Editing a minibinder against a C-deglycosylation enzyme beta subunit

The target is the beta subunit of a C-deglycosylation enzyme from the Terrabacteria group, or possibly one domain of it.

Target sequence: MFDRYIVVEDTLKNVPDGVQFGARLPYYRGLGLSMIEAVDVTLDGQSVPPEDVSVTLSGQTYRVPDMEHEPDAVWNFGEVGTVTVRRPAGLPPGEHEVSVRFRLRVSYLPMLLTGQDRKVLRVGT

Starting binder sequence: QEEEEEEEEEGEGSLEGLSKKMRKLFEEFFEAQDEVWEAYLAAEAAKKKLSSASDKKEYADLKKKYEEKKERLDRIHLKLQKLRLLMLELKKKQ

In silico complex, binder last:
């Protein structure tokens, strides 16, 4: 089951020591970062260790392993977070498959709320 | 299968009834959550067109279309809020 709204079109780019793309949290309202159990990123079919993934929201950057203990930050409905993957060589020019899966702890649900998306994106200059 | 639906709503009722009610609420929640994202993206697309309007006539026309998309989005948000409250109430009874 794929949620086409998660990975944002035309956002894949190389940055110093990494690769970035935009993502939306698959939930209908704001959610505290401490409620995010997992952000599982795959590039071209290869899983990225969580310690190499960070998210920038409203100018603040959070490493995925640190998000569970973040007391105040919220990912808002519709807000595009910038996902950064630490990757010193970046990605070569061309198209790459980007996949992300969120697993969210939502108090009134008896299971983790899961959202996932997979897109082929062209990396910009 | 029809029999099971009737029995499960009333039989063993209190645990199976709650489980069946909760499953139905979860299905409605997940369906509405997919709808809210479609509605959100439609509203955002309409908003972008509105921001590019070149005259008052076009602006009024596009504003009406945006407001229709926003109303749909708002209705789905209200549905999700109600579903959340119902699920919280059922959870409290446990």
């Amino acid at each position: 089951m794929f949620d086409r709204y998660i990975v944002v079109e035309d956002t894949l780019k190389n940055v110093p020591d990494g690769v970035q793309f935009g993502a939306r949290l698959p939930y209908y309202r704001g959610l505290g970062l401490s409620m995010i159990e997992a952000v599982d990123v795959t590039l071209d079919g290869q899983s990225v260790p969580p310690e190499d993934v960070s998210v920038t929201l409203s100018g603040q950057t959070y490493r995925v392993p640190d998000m569970e203990h973040e007391p105040d930050a919220v990912w808002n409905f519709g807000e595009v977070g910038t996902v950064t993957v630490r990757r010193p060589a970046g990605l070569p020019p061309g198209e790459h498959e980007v996949s992300v899966r969120f697993r969210l702890r939502v108090s009134y649900l008896p299971m983790l709320l899961t959202g996932q998306d997979r897109k082929v994106l062209r990396v910009g200059t | 299968q029809e029999e099971e639906e009737e029995e499960e709503e009333e039989g063993e009722g209190s645990l199976e009834g709650l489980s069946k009610k909760m499953r139905k609420l979860f299905e409605e929640f997940f369906e509405a959550q997919d709808e809210v994202w479609e509605a959100y993206l439609a509203a955002e697309a309409a908003k972008k067109k509105l921001s590019s309007a070149s005259d008052k006539k076009e602006y009024a026309d596009l504003k009406k279309k945006y407001e229709e998309k926003k109303e749909r989005l708002d209705r789905i948000h209200l549905k999700l809020q109600k579903l959340r409250l119902l699920m919280l109430e059922l959870k409290k009874k446990q």

None of these binders was made or assayed, and all structures and binding effects are computed.

Trial 1. What does Q33->N + L80->F do to the starting binder, the first parent sequence?

Prediction: Predicted affinity falls sharply, so the parent sequence stays. Binder Q33, in the first helix, hydrogen-bonds to the backbone of target P26 and Y28 and rests against target Y27. The shorter asparagine keeps only the Y28 bond. In the second helix, F80 meets target Y28 as leucine did. Lost reach or added bulk could be responsible.

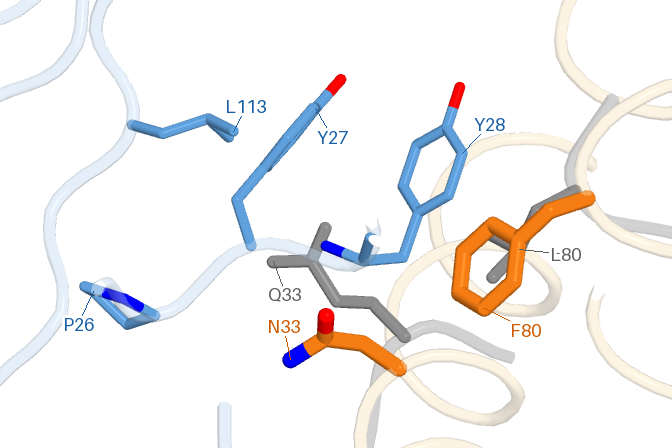
Q33->N + L80->F near target P26, Y27 and Y28, with old side chains gray, new ones orange and target residues blue. In every panel, a dashed line is a polar contact in that particular model; the text counts only contacts that most of the models share.

Trial 2. How does the binder fare with F30->L + Q81->W?

Prediction: The predicted effect is positive, and both edits enter the parent sequence. Binder F30 lay against target L113, which leucine only grazes. Position 81 scarcely reaches target Y28 before or after. Elsewhere, binder L15 gains contact with target M111, and binder L18 with target P110 and M111. This extra hydrophobic burial may explain the gain, though neither edit can be credited alone.

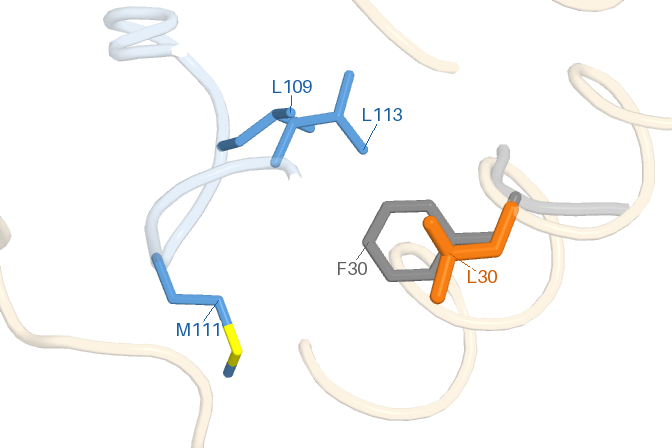
F30->L beside target L109, M111 and L113.

Trial 3. What follows from W37->N + H77->P?

Prediction: The pair is predicted to impair binding severely and is dropped, with no reliable bound structure emerging. Binder W37 had touched target Y5, R24, Y27, F77 and G78. Binder H77 had hydrogen-bonded to the target Y28 backbone and leaned on target Y28 and F77. Proline cannot supply that bond and tends to break helices, making it a plausible cause.

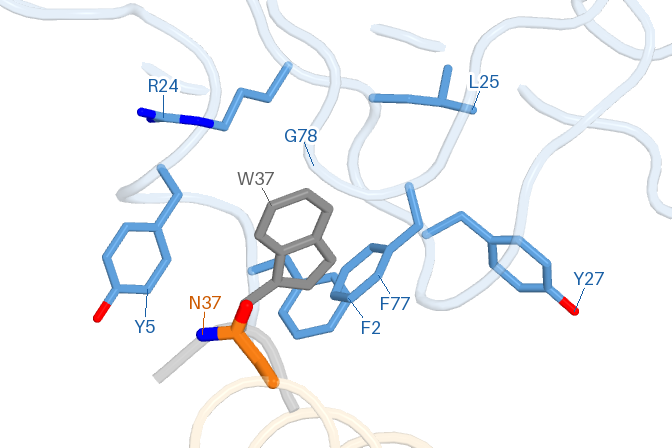
W37->N among target Y5, R24, Y27, F77 and G78.

Trial 4. What is the effect of E31->V + L73->I?

Prediction: These edits are predicted to be harmless but bring no gain, and the parent sequence stands. Neither helical position holds a lasting contact with the target, before or after, which probably explains the tolerance.

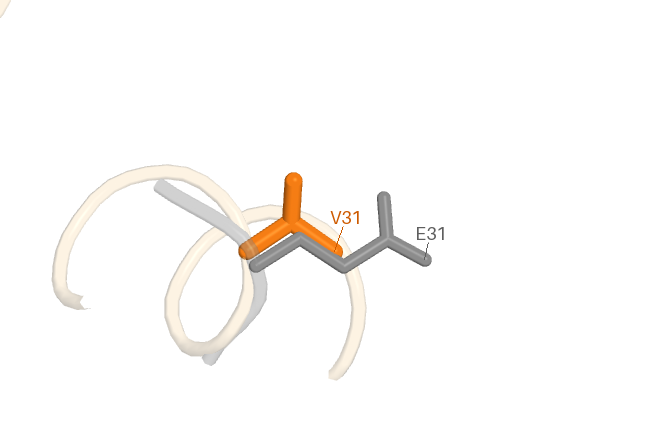
E31->V, with no target residue near enough to draw.

Trial 5. What happens with L41->F + R84->W?

Prediction: Predicted affinity is much lower, and neither edit is kept. Binder F41 adds target R24 to leucine's contact with target Y5. W84 removes a positive charge near target R29 and touches target L109 as well as Y108. However, binder L18, F26 and F29 lose contact with target M111, L109 and Y108, respectively. The bigger rings may disturb the existing hydrophobic fit.

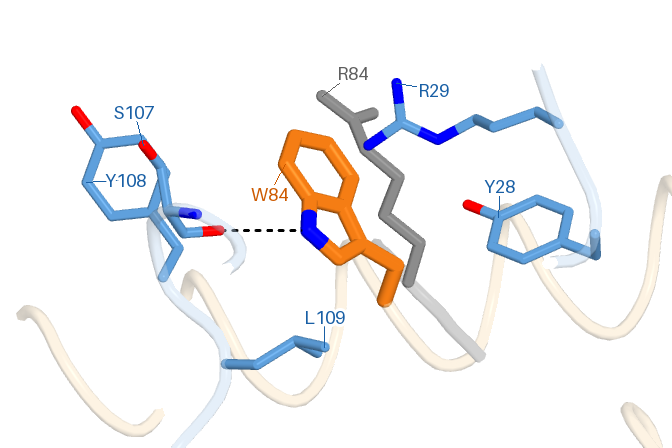
R84->W near target R29, Y108 and L109.

Trial 6. How does E12->D + V36->T affect binding?

Prediction: The predicted effect is strongly negative, so the pair is discarded. Binder loop residue 12 loses only a glancing touch on target L112. T36 keeps valine's contact with target F77 and adds target Y28, but binder H77 loses both its hydrogen bond and its packing with Y28. A polar hydroxyl may suit this aromatic patch poorly.

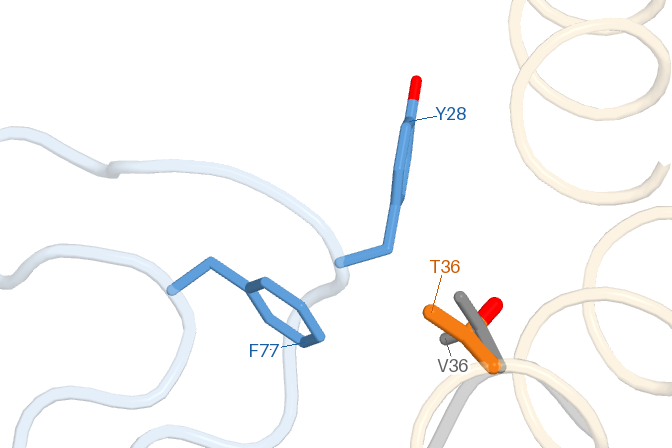
V36->T next to target Y28 and F77.

Trial 7. What comes of E9->V + F29->W?

Prediction: Predicted affinity falls, and the parent sequence is retained. Binder loop position 9 has no stable target contact either way. Binder F29 nestles among target Y28, Y108, L109 and L113. Tryptophan keeps these, reaches target Y27 and hydrogen-bonds to Y108. The added contacts do not explain the loss, though the larger ring may fit less comfortably.

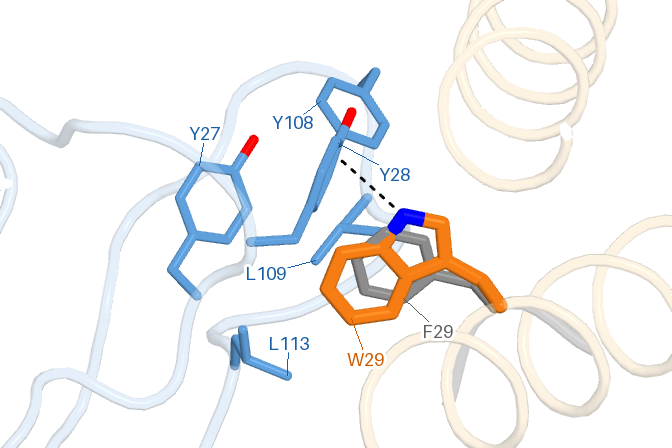
F29->W amid target Y27, Y28, Y108, L109 and L113.

Trial 8. Where does W37->L + L80->I lead?

Prediction: This pair is predicted to be very harmful and is left behind. Of tryptophan's broad contact patch, binder L37 retains only a brush with target F77. I80, branched close to the backbone, no longer holds against target Y28, and the binder shifts. Giving up packing on both helices without new bonds likely accounts for the loss.

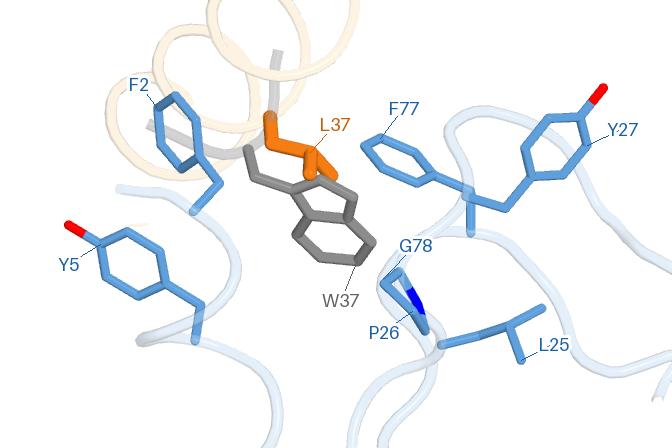
W37->L near target Y5, Y27, F77 and G78.

Trial 9. What does E9->I + L41->A do?

Prediction: Predicted affinity is about the same, so the parent sequence stays. Binder I9 just skims target S107, and A41 still touches target Y5. Binder E38 gains a salt bridge to target R4 and a hydrogen bond to Y5, perhaps offsetting the smaller side chain at 41.

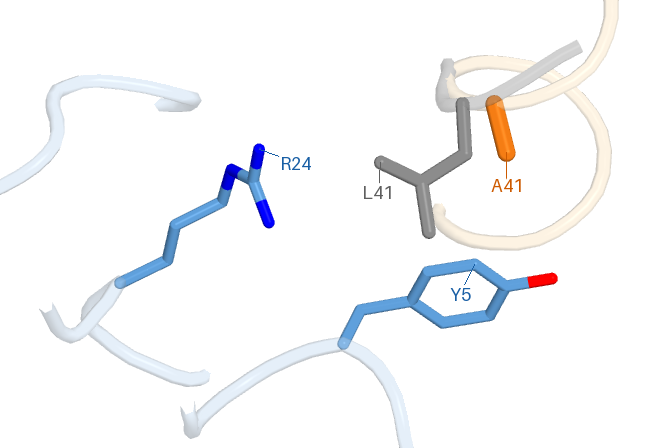
L41->A beside target Y5 and R24.

Trial 10. What results from D34->E + W37->N?

Prediction: The pair is predicted to improve binding and joins the parent sequence. Binder D34 sat near the like-charged target D3, whereas the longer E34 lies against target M1. N37 trades tryptophan's wide packing for a hydrogen bond to D3 and contact with target Y5. The binder shifts, with its E38 forming a salt bridge to target R4 and its Q33 losing the bond to target P26.

Replacing repulsion with polar pairing plausibly helps, though the edits share the credit. Since asparagine can serve at 37, proline becomes the likelier cause in trial 3.

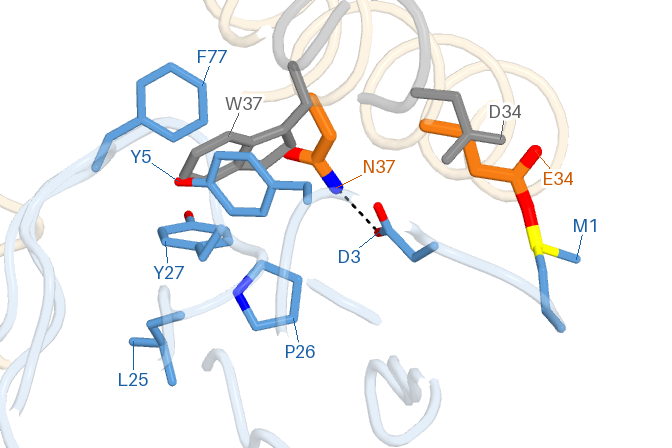
D34->E + W37->N near target M1, D3 and Y5.

Trial 11. How does the binder respond to L73->I + H77->P?

Prediction: Predicted affinity drops steeply, with no dependable bound structure, and the edits are rejected. Binder L73 only grazed target F77, and isoleucine was tolerated there in trial 4. Suspicion again rests on proline, which removes histidine's bond to target Y28 and probably distorts the second helix.

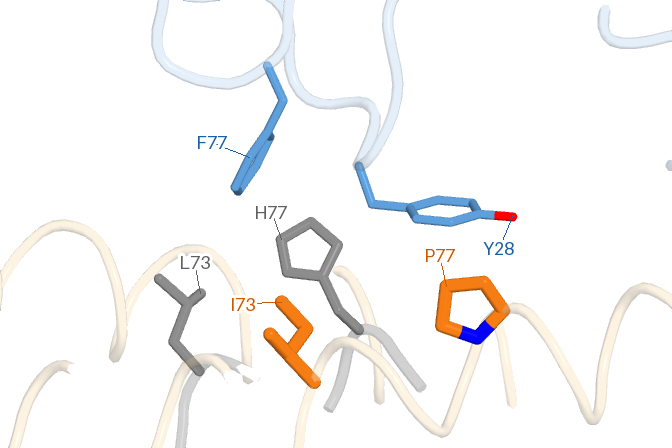
L73->I + H77->P laid onto the parent sequence's pose, near target Y28 and F77.

Trial 12. What is the effect of Y66->F + L80->F?

Prediction: The predicted effect is heavily negative, and the parent sequence stands. The complex cannot be modelled with confidence. Binder Y66 had no persistent target contact, while L80 sat against target Y28. Together with trials 1 and 8, this suggests that leucine's shape matters at 80, although it is never edited alone.

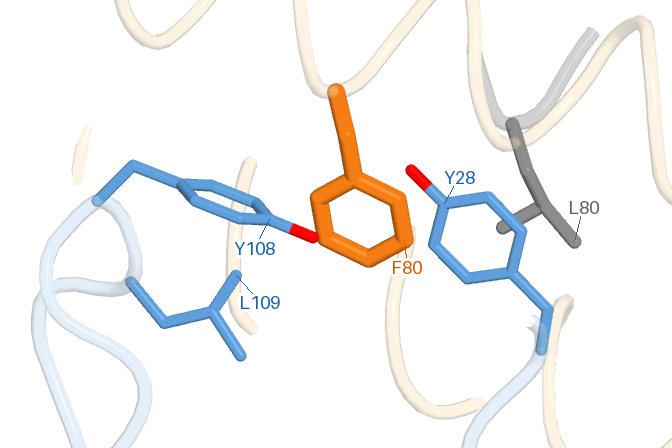
L80->F laid onto the parent sequence's pose, near target Y28, Y108 and L109.

Trial 13. What happens with K70->D + K79->Q?

Prediction: These edits are predicted to impair binding greatly and are dropped, with no trustworthy placement found. Neither binder lysine steadily touched the target, so contacts offer no explanation. Aspartate might destabilize the second helix, or the more negative overall charge might matter.

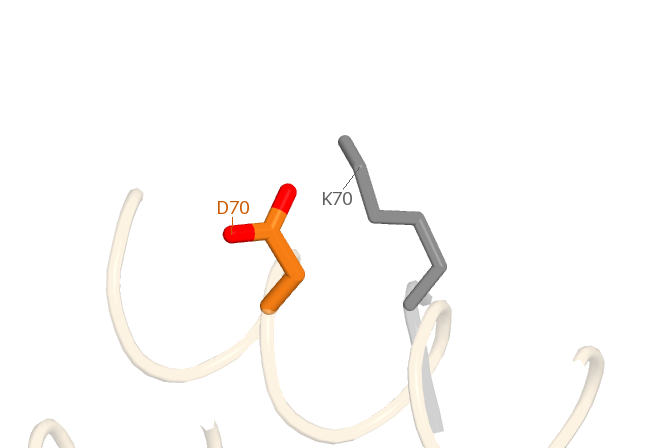
K70->D laid onto the parent sequence's pose, with no target residue close enough to show.

Trial 14. What follows from E2->D + F29->E?

Prediction: Predicted affinity is far lower, no convincing complex forms, and neither edit is kept. Binder loop residue E2 had a salt bridge to target R29 and a backbone bond with target G30, and aspartate has less reach. Binder F29 lay among target Y27, Y28, Y108, L109 and L113, where burying a charge is probably costly.

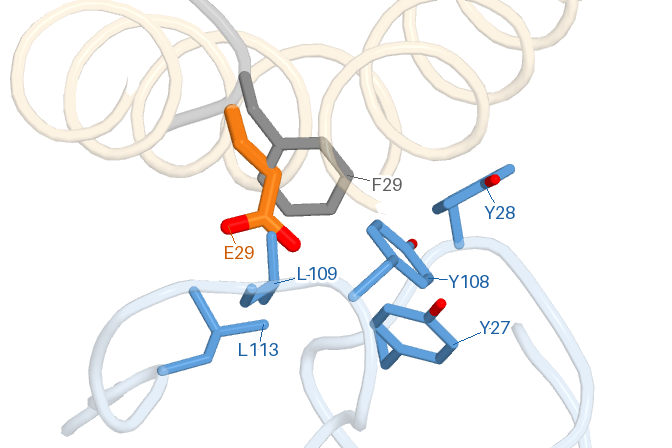
F29->E laid onto the parent sequence's pose, among target Y27, Y28, Y108, L109 and L113.

Trial 15. What comes of E12->G + H77->P?

Prediction: The pair is predicted to be highly harmful and is discarded, leaving the binder's placement uncertain. Binder E12 made only faint contact with target R105. Proline at binder 77, which takes away the histidine that engages target Y28 and F77, is again the likelier cause.

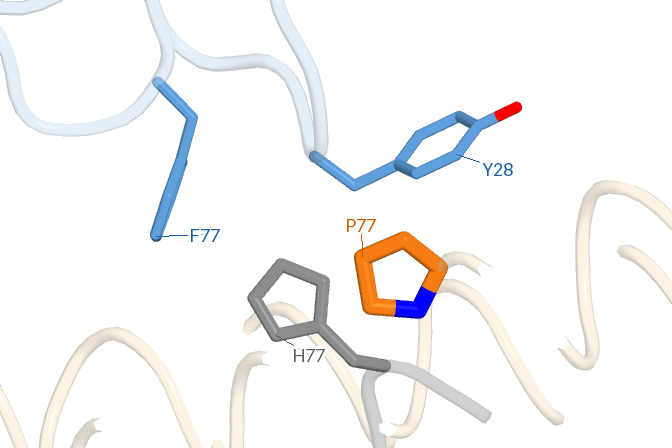
H77->P beside target Y28 and F77.

Trial 16. How does the binder fare with E38->I + Y40->W?

Prediction: The predicted effect is neutral, and the parent sequence is unchanged. Binder I38 replaces the salt bridge to target R4 with nonpolar contact. W40 covers target Y5, R24, F77 and G78 as tyrosine did, but lacks its bond to the G78 backbone. Packing may compensate for the lost polar links.

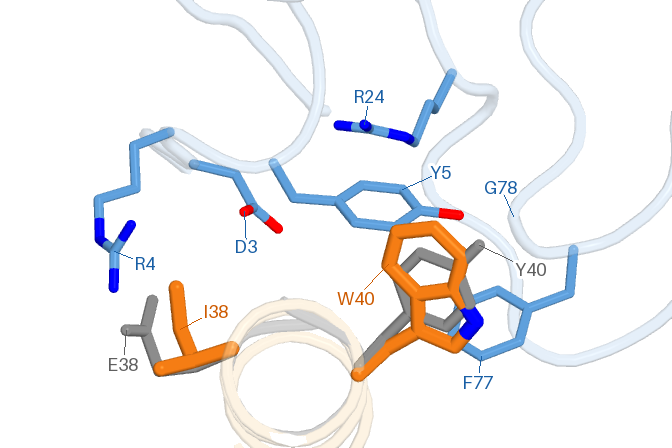
E38->I + Y40->W near target R4, Y5, R24, F77 and G78.

Trial 17. What does E2->R + E6->I do?

Prediction: Predicted affinity hardly moves, so the edits are not adopted. Binder R2 gives up the salt bridge to target R29 but bonds to R29 through its backbone, bonds to the backbone of target P71 and touches target V74. Binder position 6 leaves target M35 and lightly meets target S107. This loop seems able to find alternative partners.

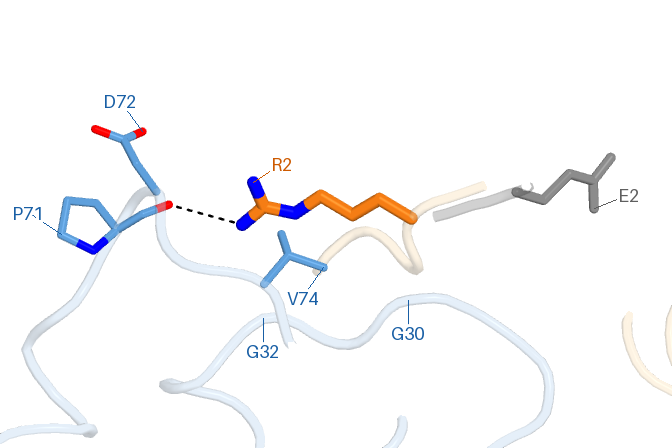
E2->R near target G30, P71 and V74, with the old binder laid onto the new pose.

The best design comes from trial 10 and carries F30->L + D34->E + W37->N + Q81->W. Its interface is confidently modelled, and its predicted affinity is higher than the starting binder's.

Final binder sequence: QEEEEEEEEEGEGSLEGLSKKMRKLFEEFLEAQEEVNEAYLAAEAAKKKLSSASDKKEYADLKKKYEEKKERLDRIHLKLWKLRLLMLELKKKQ

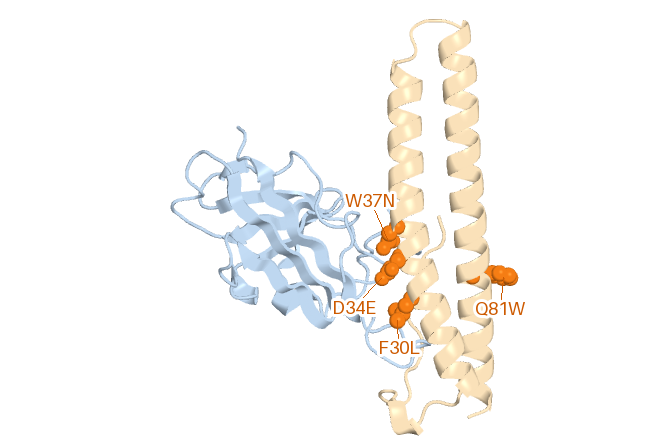
The final complex, with the target pale blue, the binder pale orange and side chains that differ from the start as orange spheres.

The predictions favor hydrophobic coverage of the target's loops around Y28, F77 and Y108 to M111. Binder F29 and L80 meet Y28, V36 meets F77, F26 covers L109 to M111, and M87 and L88 meet Y108. Binder Q33 and H77 add hydrogen bonds to the Y28 backbone. Near target M1 to Y5, the favored combination is binder E34 with a small hydrogen-bond donor, N37, alongside an aromatic residue at 40. Binder positions 2, 6, 31, 38 and 41 appear more adaptable.

Because the edits come in pairs, the cautions are inferences. The predictions disfavor proline at binder 77, charge or extra bulk at 29, a shorter side chain at 33, a polar one at 36, reshaping L80, adding large rings at 41 and 84 together, and replacing K70 and K79 with aspartate and glutamine.